# Engineering a nanobody against flavodoxin

The target is a bacterial flavodoxin.

Target sequence: MKILLIYSSKTGNTKKVAEGIYKILPEGSVLAPVEDNVNPEEFDLIIIGFWVDKGIADEKARKYMKNIKGKKIGLFGTLGAYPDSEHAKKSMRRTKEIVEYENEIVGEFLCQGKIDSKLTKNFEKLPPNHPHAMTEETRKRHEEASKHPNEDDIEKAQSVFKDLIYSL

Starting nanobody, numbered sequentially: EVQLVESGGGLVQAGGSLRLSCAASGFDVEFNAMGWYRQAPGKQRVVVASIGVSGRTKYPDSVKGRFTISRDNAKNTVYLQMNSLKPEDTAVYYCAKLLLRRGKASHWGQGTQVTVSS

Co-folded model of the target and the binder:
Amino acid sequence: MKILLIYSSKTGNTKKVAEGIYKILPEGSVLAPVEDNVNPEEFDLIIIGFWVDKGIADEKARKYMKNIKGKKIGLFGTLGAYPDSEHAKKSMRRTKEIVEYENEIVGEFLCQGKIDSKLTKNFEKLPPNHPHAMTEETRKRHEEASKHPNEDDIEKAQSVFKDLIYSL
Amino acid sequence: EVQLVESGGGLVQAGGSLRLSCAASGFDVEFNAMGWYRQAPGKQRVVVASIGVSGRTKYPDSVKGRFTISRDNAKNTVYLQMNSLKPEDTAVYYCAKLLLRRGKASHWGQGTQVTVSS
């Protein structure tokens, strides 16, 4: 089985998870960023890493995903929201829709990743009634996200993709 | 909220042409598989065209060469160009957002009537 692990990362969150998953992949598996434009046709399983941008996989990941046909697909992503939130579920659903018509999705994983500190600073400046204004709950979420991706997240991702590979 | 609104149906003589439009909202047609289905009176709804995210299109033999699905991502709109129309093409035509190949749609439009007279 020829496996490609390809990822899109802005601040390093998704790259960290990708590097962790790569450690449990069979010898000869390929790890590359989407910018390398690795040809998906040579692979049987393509594991695609993205970060969530406006409720879906980021633009670079989406553009790479458009061209994939007839493959088994594993998906993993990072986001600032809690991974069991409605936002996370909807974001993964919308991301699956990019590939599921022409491919077979065989596994998925989401975890938190550190929120860009610039974004947090901008939200702190908003008036209290603004929809994006920082509240006690959003401050807790940003603080929790700053602890991720951590070793537990990476171990969970490794478990998901190890089990997936054994079942193929 | 996902919405699909078909337009462009009507009465046309055999041999004529029609272009159907499907205005989509709540998602991007660029990143979703889309299809056109039709339902003739007393029959089941069947696919007449599909377009994958990659741009790959598929047609059943009954319309291949006569019908063309396309999309305009800037307008978030999907089209069905129907040429060389026959009376058996008379049906209600539905735009659909597809999840899986052949028959799995998550959302449908309300449909637009196409009537082909002999």

All structures and outcomes described here come from computation, and none has been measured.

## Variant 1

Leucine 98, in the nanobody's CDR3 loop, is changed to aspartate. The leucine rests against target Tyr101.

This edit is predicted to impair binding severely, so the starting sequence remains the working design. No reliable bound arrangement emerges for the variant. Aspartate probably removes a nonpolar contact with the aromatic ring while bringing negative charge toward target Glu97.

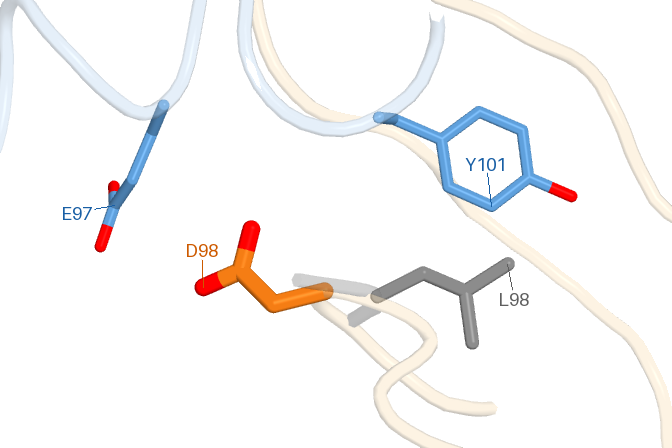
Leucine 98 to aspartate, overlaid on the earlier pose near target Glu97 and Tyr101, with the old side chain gray, the new one orange and target residues blue. In every panel, a dashed line is a polar contact in that particular model; some don't hold up in repeat predictions, and the text doesn't count them.

## Variant 2

Two edits are combined: phenylalanine 31 to aspartate in CDR1 and leucine 99 to tyrosine in CDR3. The phenylalanine lies against target Arg62, Lys66 and Ile98, and the leucine against target Glu97.

The variant is expected to be a much weaker binder and is set aside. It cannot be placed on the target with confidence. Although aspartate complements the nearby positive charges, it may be too small and polar to replace the ring. The bulky tyrosine could also contribute.

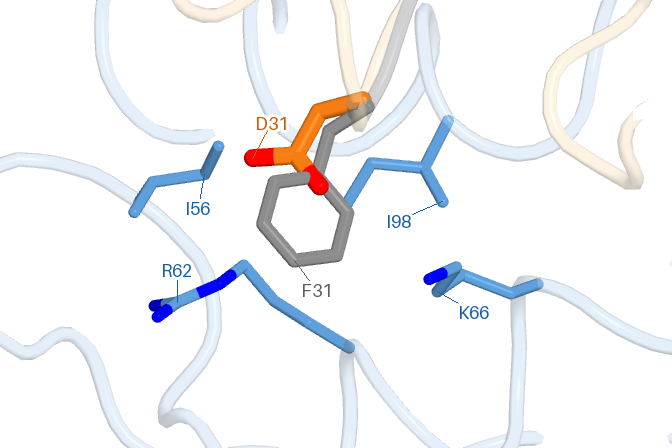
Phenylalanine 31 to aspartate, overlaid on the earlier pose near target Arg62, Lys66 and Ile98.

## Variant 3

The same positions change again, now phenylalanine 31 to tyrosine and leucine 99 to valine. As before, the ring contacts target Arg62, Lys66 and Ile98, and the leucine contacts target Glu97.

Together the edits are expected to enhance affinity, and both enter the working design. Tyrosine keeps the ring's partners, while valine only grazes target Glu97, Glu100 and Tyr101. A hydroxyl may suit the charged surroundings, or the shorter valine may let CDR3 settle more easily; their effects cannot be separated here.

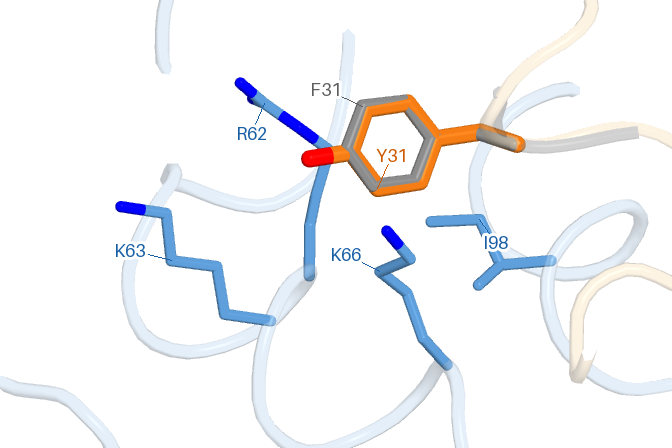
Phenylalanine 31 to tyrosine, beside target Arg62, Lys63, Lys66 and Ile98.

## Variant 4

This variant changes serine 54 to aspartate in CDR2 and arginine 101 to glutamate in CDR3. The serine forms a backbone-to-backbone hydrogen bond with target Lys66, touches target Lys69, and makes backbone and side-chain hydrogen bonds to target Glu102. The arginine lies against target Asn103.

The pair is predicted to be highly damaging and is dropped. The modelled complex is too uncertain to assign contacts. Repulsion is a plausible cause, since both edits add negative charge near target Glu102 and Glu104.

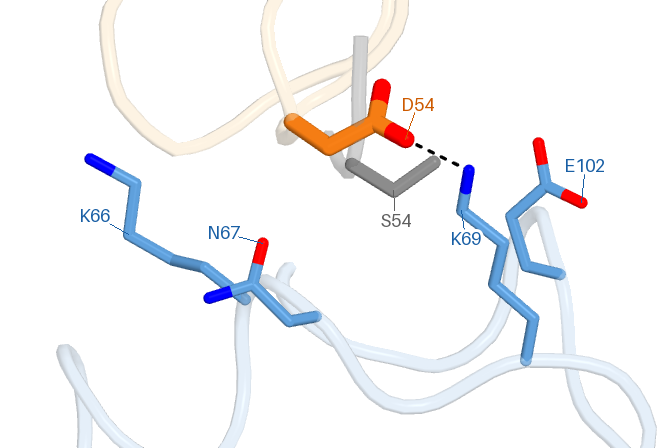
Serine 54 to aspartate, with target Lys66, Asn67, Lys69 and Glu102.

## Variant 5

Within CDR3, the edits are lysine 97 to asparagine and arginine 101 to glutamine. The lysine forms a salt bridge with target Glu97, and the arginine touches target Asn103.

These edits are expected to reduce affinity, and neither is kept. Asparagine scarcely reaches target Glu97, and glutamine finds no lasting partner. Binder Val99 gains contact with target Glu100, but binder Ser54 loses its hold on target Lys66 and Lys69. Removing positive charges from a loop facing acidic residues probably accounts for the decline.

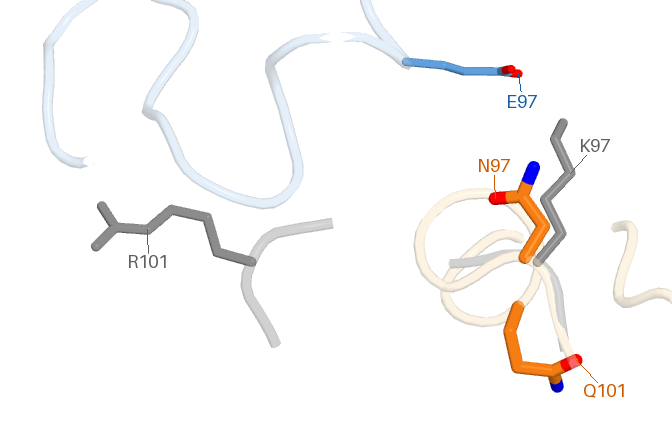
Lysine 97 to asparagine and arginine 101 to glutamine, with target Glu97 and the earlier binder overlaid on the new pose.

## Variant 6

In CDR2, valine 53 is changed to proline. The valine sits against target Lys66 and Ile98 and makes a backbone hydrogen bond to target Glu102.

The edit is predicted to improve binding and joins the working design. Proline keeps the contact with target Lys66 but gives up the hydrogen bond. Elsewhere, binder Val99 settles against target Glu97 and binder Leu100 gains a backbone hydrogen bond to target Glu100, although framework Arg71 approaches the like-charged target Lys66. Proline restricts the backbone and may hold CDR2 in a shape that seats the whole nanobody better.

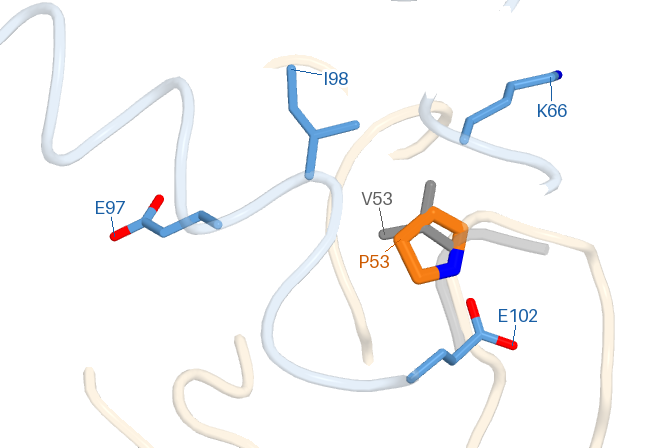
Valine 53 to proline, among target Lys66, Glu97, Ile98 and Glu102.

## Variant 7

Asparagine 32, in CDR1, is changed to leucine. The asparagine only brushes target Glu97.

A weaker binder is expected, so asparagine stays. Leucine fits against target Glu97 and Ile98, and binder Pro53 gains contact with target Glu102. However, a salt bridge that the working design makes between binder Arg101 and target Glu104 disappears. The added packing may shift the nanobody at the expense of a more useful interaction.

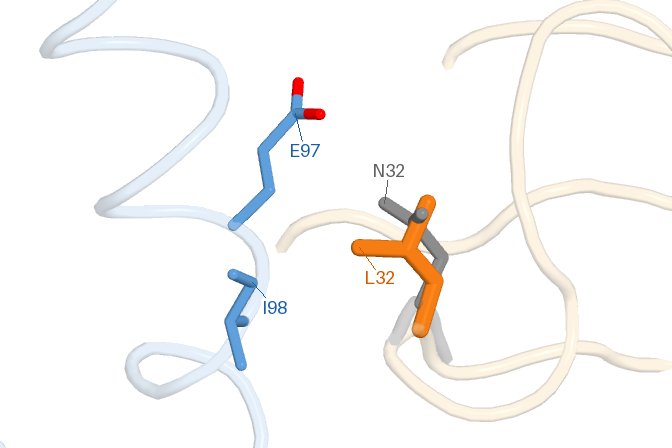
Asparagine 32 to leucine, next to target Glu97 and Ile98.

## Variant 8

Serine 54 is changed to tryptophan. In the working design, this serine hydrogen-bonds to target Lys66 and Glu102 and nestles against target Asn67 and Lys69.

The edit is expected to reduce affinity sharply and is discarded. No dependable complex is predicted. The large indole probably cannot fit where the two backbones meet, and it lacks serine's hydroxyl. Together with variant 4, this suggests a site suited to a small, neutral hydrogen-bond donor.

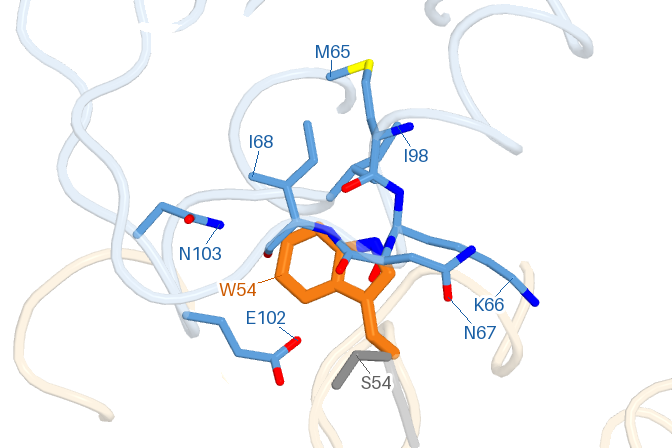
Serine 54 to tryptophan, overlaid on the earlier pose near target Lys66, Asn67, Ile98 and Glu102.

## Variant 9

The edits are glutamate 30 to aspartate in CDR1 and lysine 97 to histidine in CDR3. The glutamate forms salt bridges with target Lys63 and Lys66, as the lysine does with target Glu97.

This combination is predicted to impair binding, leaving the working design unchanged. Aspartate pairs only with target Lys66, and histidine makes little contact with target Glu97. Binder Pro53 gains a backbone hydrogen bond to target Lys66 and contact with target Glu102, while binder Arg101 loses its bridge to target Glu104. Weaker charge pairing is the likely cause, as histidine is shorter than lysine and mostly neutral.

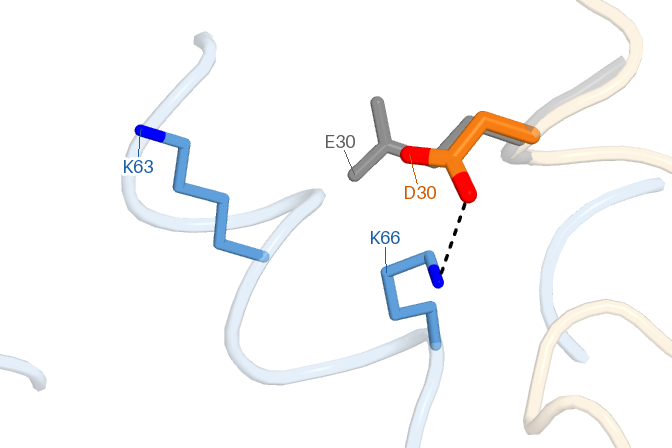
Glutamate 30 to aspartate, facing target Lys63 and Lys66.

## Variant 10

Here the edits are arginine 56 to glycine in CDR2 and leucine 100 to glycine in CDR3. The arginine lightly touches target Lys69 and Glu102, and the leucine makes a backbone hydrogen bond to target Glu100.

The pair is predicted to be advantageous, and both glycines are carried forward. Binder Gly100 preserves the hydrogen bond, Gly56 grazes target Glu102, and Val99 loses its packing against target Glu97. These contacts do not explain the gain. Trimming side chains that contribute little may let the loops adjust.

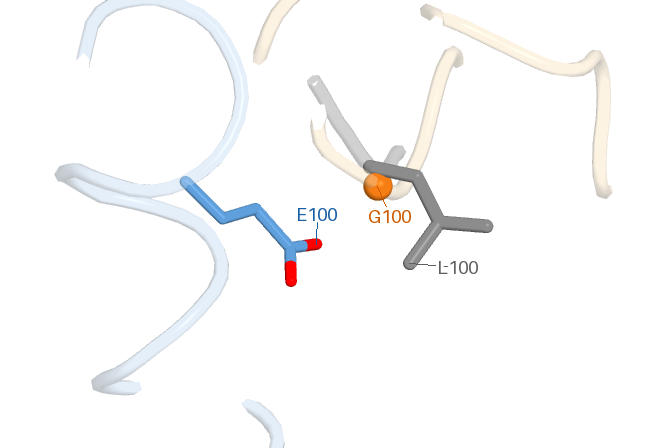
Leucine 100 to glycine, beside target Glu100.

## Variant 11

Glycine 100 is changed to tryptophan. The glycine's contact is its backbone hydrogen bond to target Glu100.

The result is expected to be a far weaker binder, and glycine is retained. Tryptophan loses the hydrogen bond and offers only a glancing contact with target Tyr101. Since both leucine and glycine support that bond, the bulkier indole probably pushes the backbone out of position.

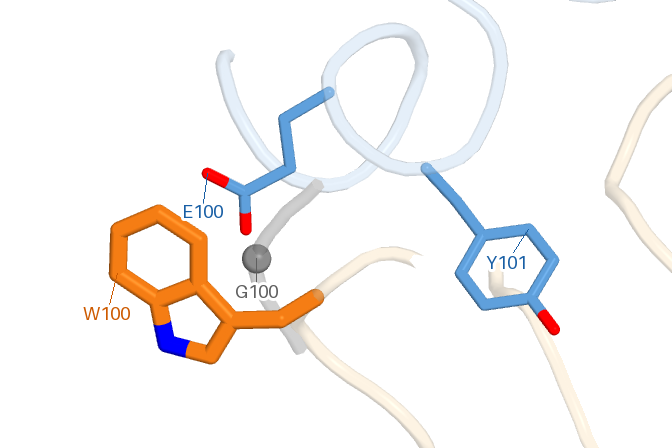
Glycine 100 to tryptophan, with target Glu100 and Tyr101.

## Variant 12

This variant changes glycine 26 to glutamate in CDR1 and glycine 52 to valine in CDR2. The first has no consistent target contact, and the second just reaches target Tyr101 and Glu102.

The edits are predicted to be damaging and are not adopted. Glutamate brushes target Arg94, and valine presses against target Tyr101 and Glu102. Meanwhile, binder Ser50 loses its hydrogen bond to target Tyr101, and binder Glu30 and Ser54 lose packing against target Lys66 and Lys69, respectively. Valine may act as a wedge, though the glutamate could share responsibility.

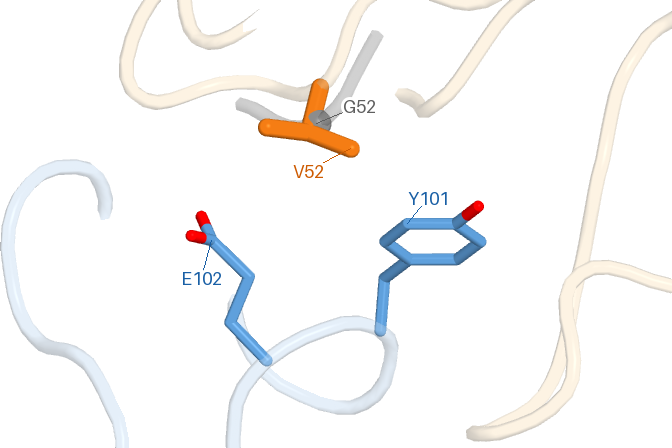
Glycine 52 to valine, near target Tyr101 and Glu102.

## Variant 13

Both edits fall in CDR1: glutamate 30 to aspartate and tyrosine 31 to phenylalanine. The glutamate lies along target Lys66 and forms a salt bridge with it, while the tyrosine contacts target Arg62, Lys66 and Ile98.

The pair is predicted to be tolerated, with essentially no change, and the working design stays as it is. Aspartate keeps the glutamate's interactions, and phenylalanine keeps the ring's partners while adding target Lys63. Binder Pro53 gains a backbone hydrogen bond to target Lys66, and binder Val99 regains target Glu97. Conserving the charge and the ring appears sufficient, although opposing effects could cancel.

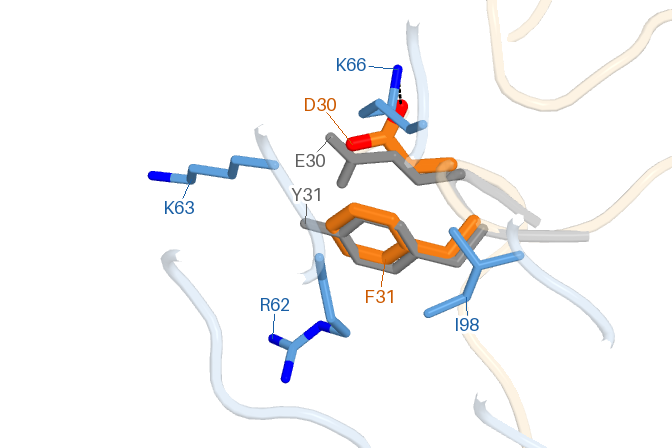
Glutamate 30 to aspartate and tyrosine 31 to phenylalanine, with target Arg62, Lys63, Lys66 and Ile98.

## Variant 14

The edits are tyrosine 31 to threonine and leucine 98 to valine. The tyrosine spans target Arg62, Lys66 and Ile98, and the leucine meets target Tyr101.

Affinity is expected to fall, so both edits are set aside. Valine still touches target Tyr101, but threonine reaches only target Ile98. Binder Val99 gains contact with target Glu97, and binder Arg71 is no longer close to target Lys66, apparently without compensating. Loss of the broad aromatic surface is the likelier cause, though neither edit is tested alone.

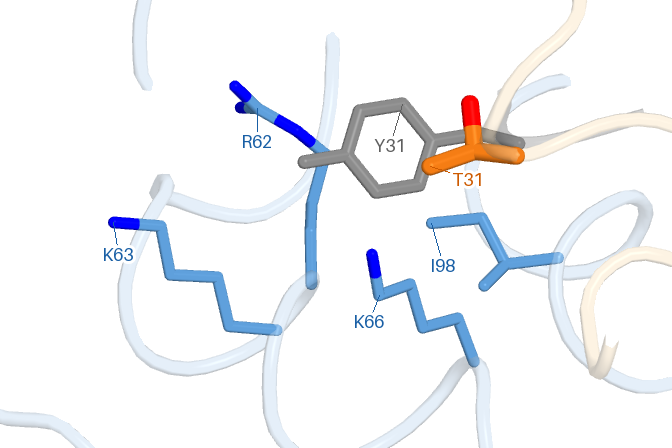
Tyrosine 31 to threonine, beside target Arg62, Lys63, Lys66 and Ile98.

## Variant 15

This variant combines tyrosine 31 to glutamine with lysine 97 to glutamate. The tyrosine rests on target Arg62, Lys66 and Ile98, and the lysine pairs with target Glu97.

The combination is predicted to impair binding greatly and is not kept. Its position on the target cannot be modelled reliably. It probably suffers both from losing the ring and from turning a salt bridge into a repulsion.

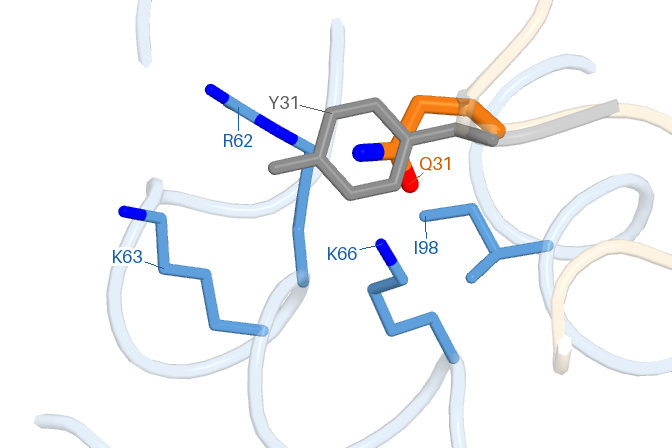
Tyrosine 31 to glutamine, overlaid on the earlier pose near target Arg62, Lys63, Lys66 and Ile98.

## The resulting design

The best design overall is variant 10, which is expected to be a much stronger binder than the start and has a confidently predicted interface. It carries phenylalanine 31 to tyrosine, valine 53 to proline, arginine 56 to glycine, leucine 99 to valine and leucine 100 to glycine.

Final sequence: EVQLVESGGGLVQAGGSLRLSCAASGFDVEYNAMGWYRQAPGKQRVVVASIGPSGGTKYPDSVKGRFTISRDNAKNTVYLQMNSLKPEDTAVYYCAKLVGRRGKASHWGQGTQVTVSS

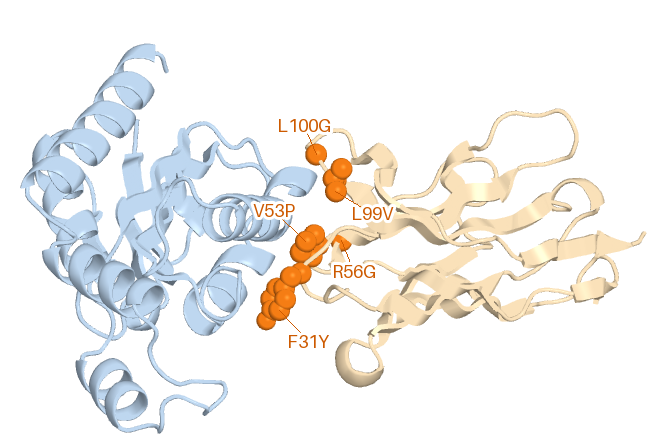
The final complex, with flavodoxin pale blue, the nanobody pale orange and side chains that differ from the start as orange spheres.

## What this target wants from a binder

In CDR1, the predictions favor an acidic residue at position 30 to pair with target Lys66, and tyrosine or phenylalanine at 31 to cover target Arg62, Lys66 and Ile98. In CDR2, they favor a compact surface: Ser50 hydrogen-bonding to target Tyr101, glycine at 52, proline at 53, and Ser54 hydrogen-bonding to target Lys66 and Glu102.

CDR3 faces an acidic patch, where the favored arrangement pairs binder Lys97 and Arg101 with target Glu97 and Glu104. Nonpolar Leu98 joins binder Ala33 against target Tyr101, and binder Gly100 makes a backbone hydrogen bond to target Glu100.

The predictions argue against negative charge at binder positions 54, 97, 98 and 101, loss of the ring at 31, leucine at 32, valine at 52, and tryptophan at 54 or 100. Preferences drawn from paired edits are less certain than those from single edits. Added packing is not favored when it displaces existing hydrogen bonds or salt bridges.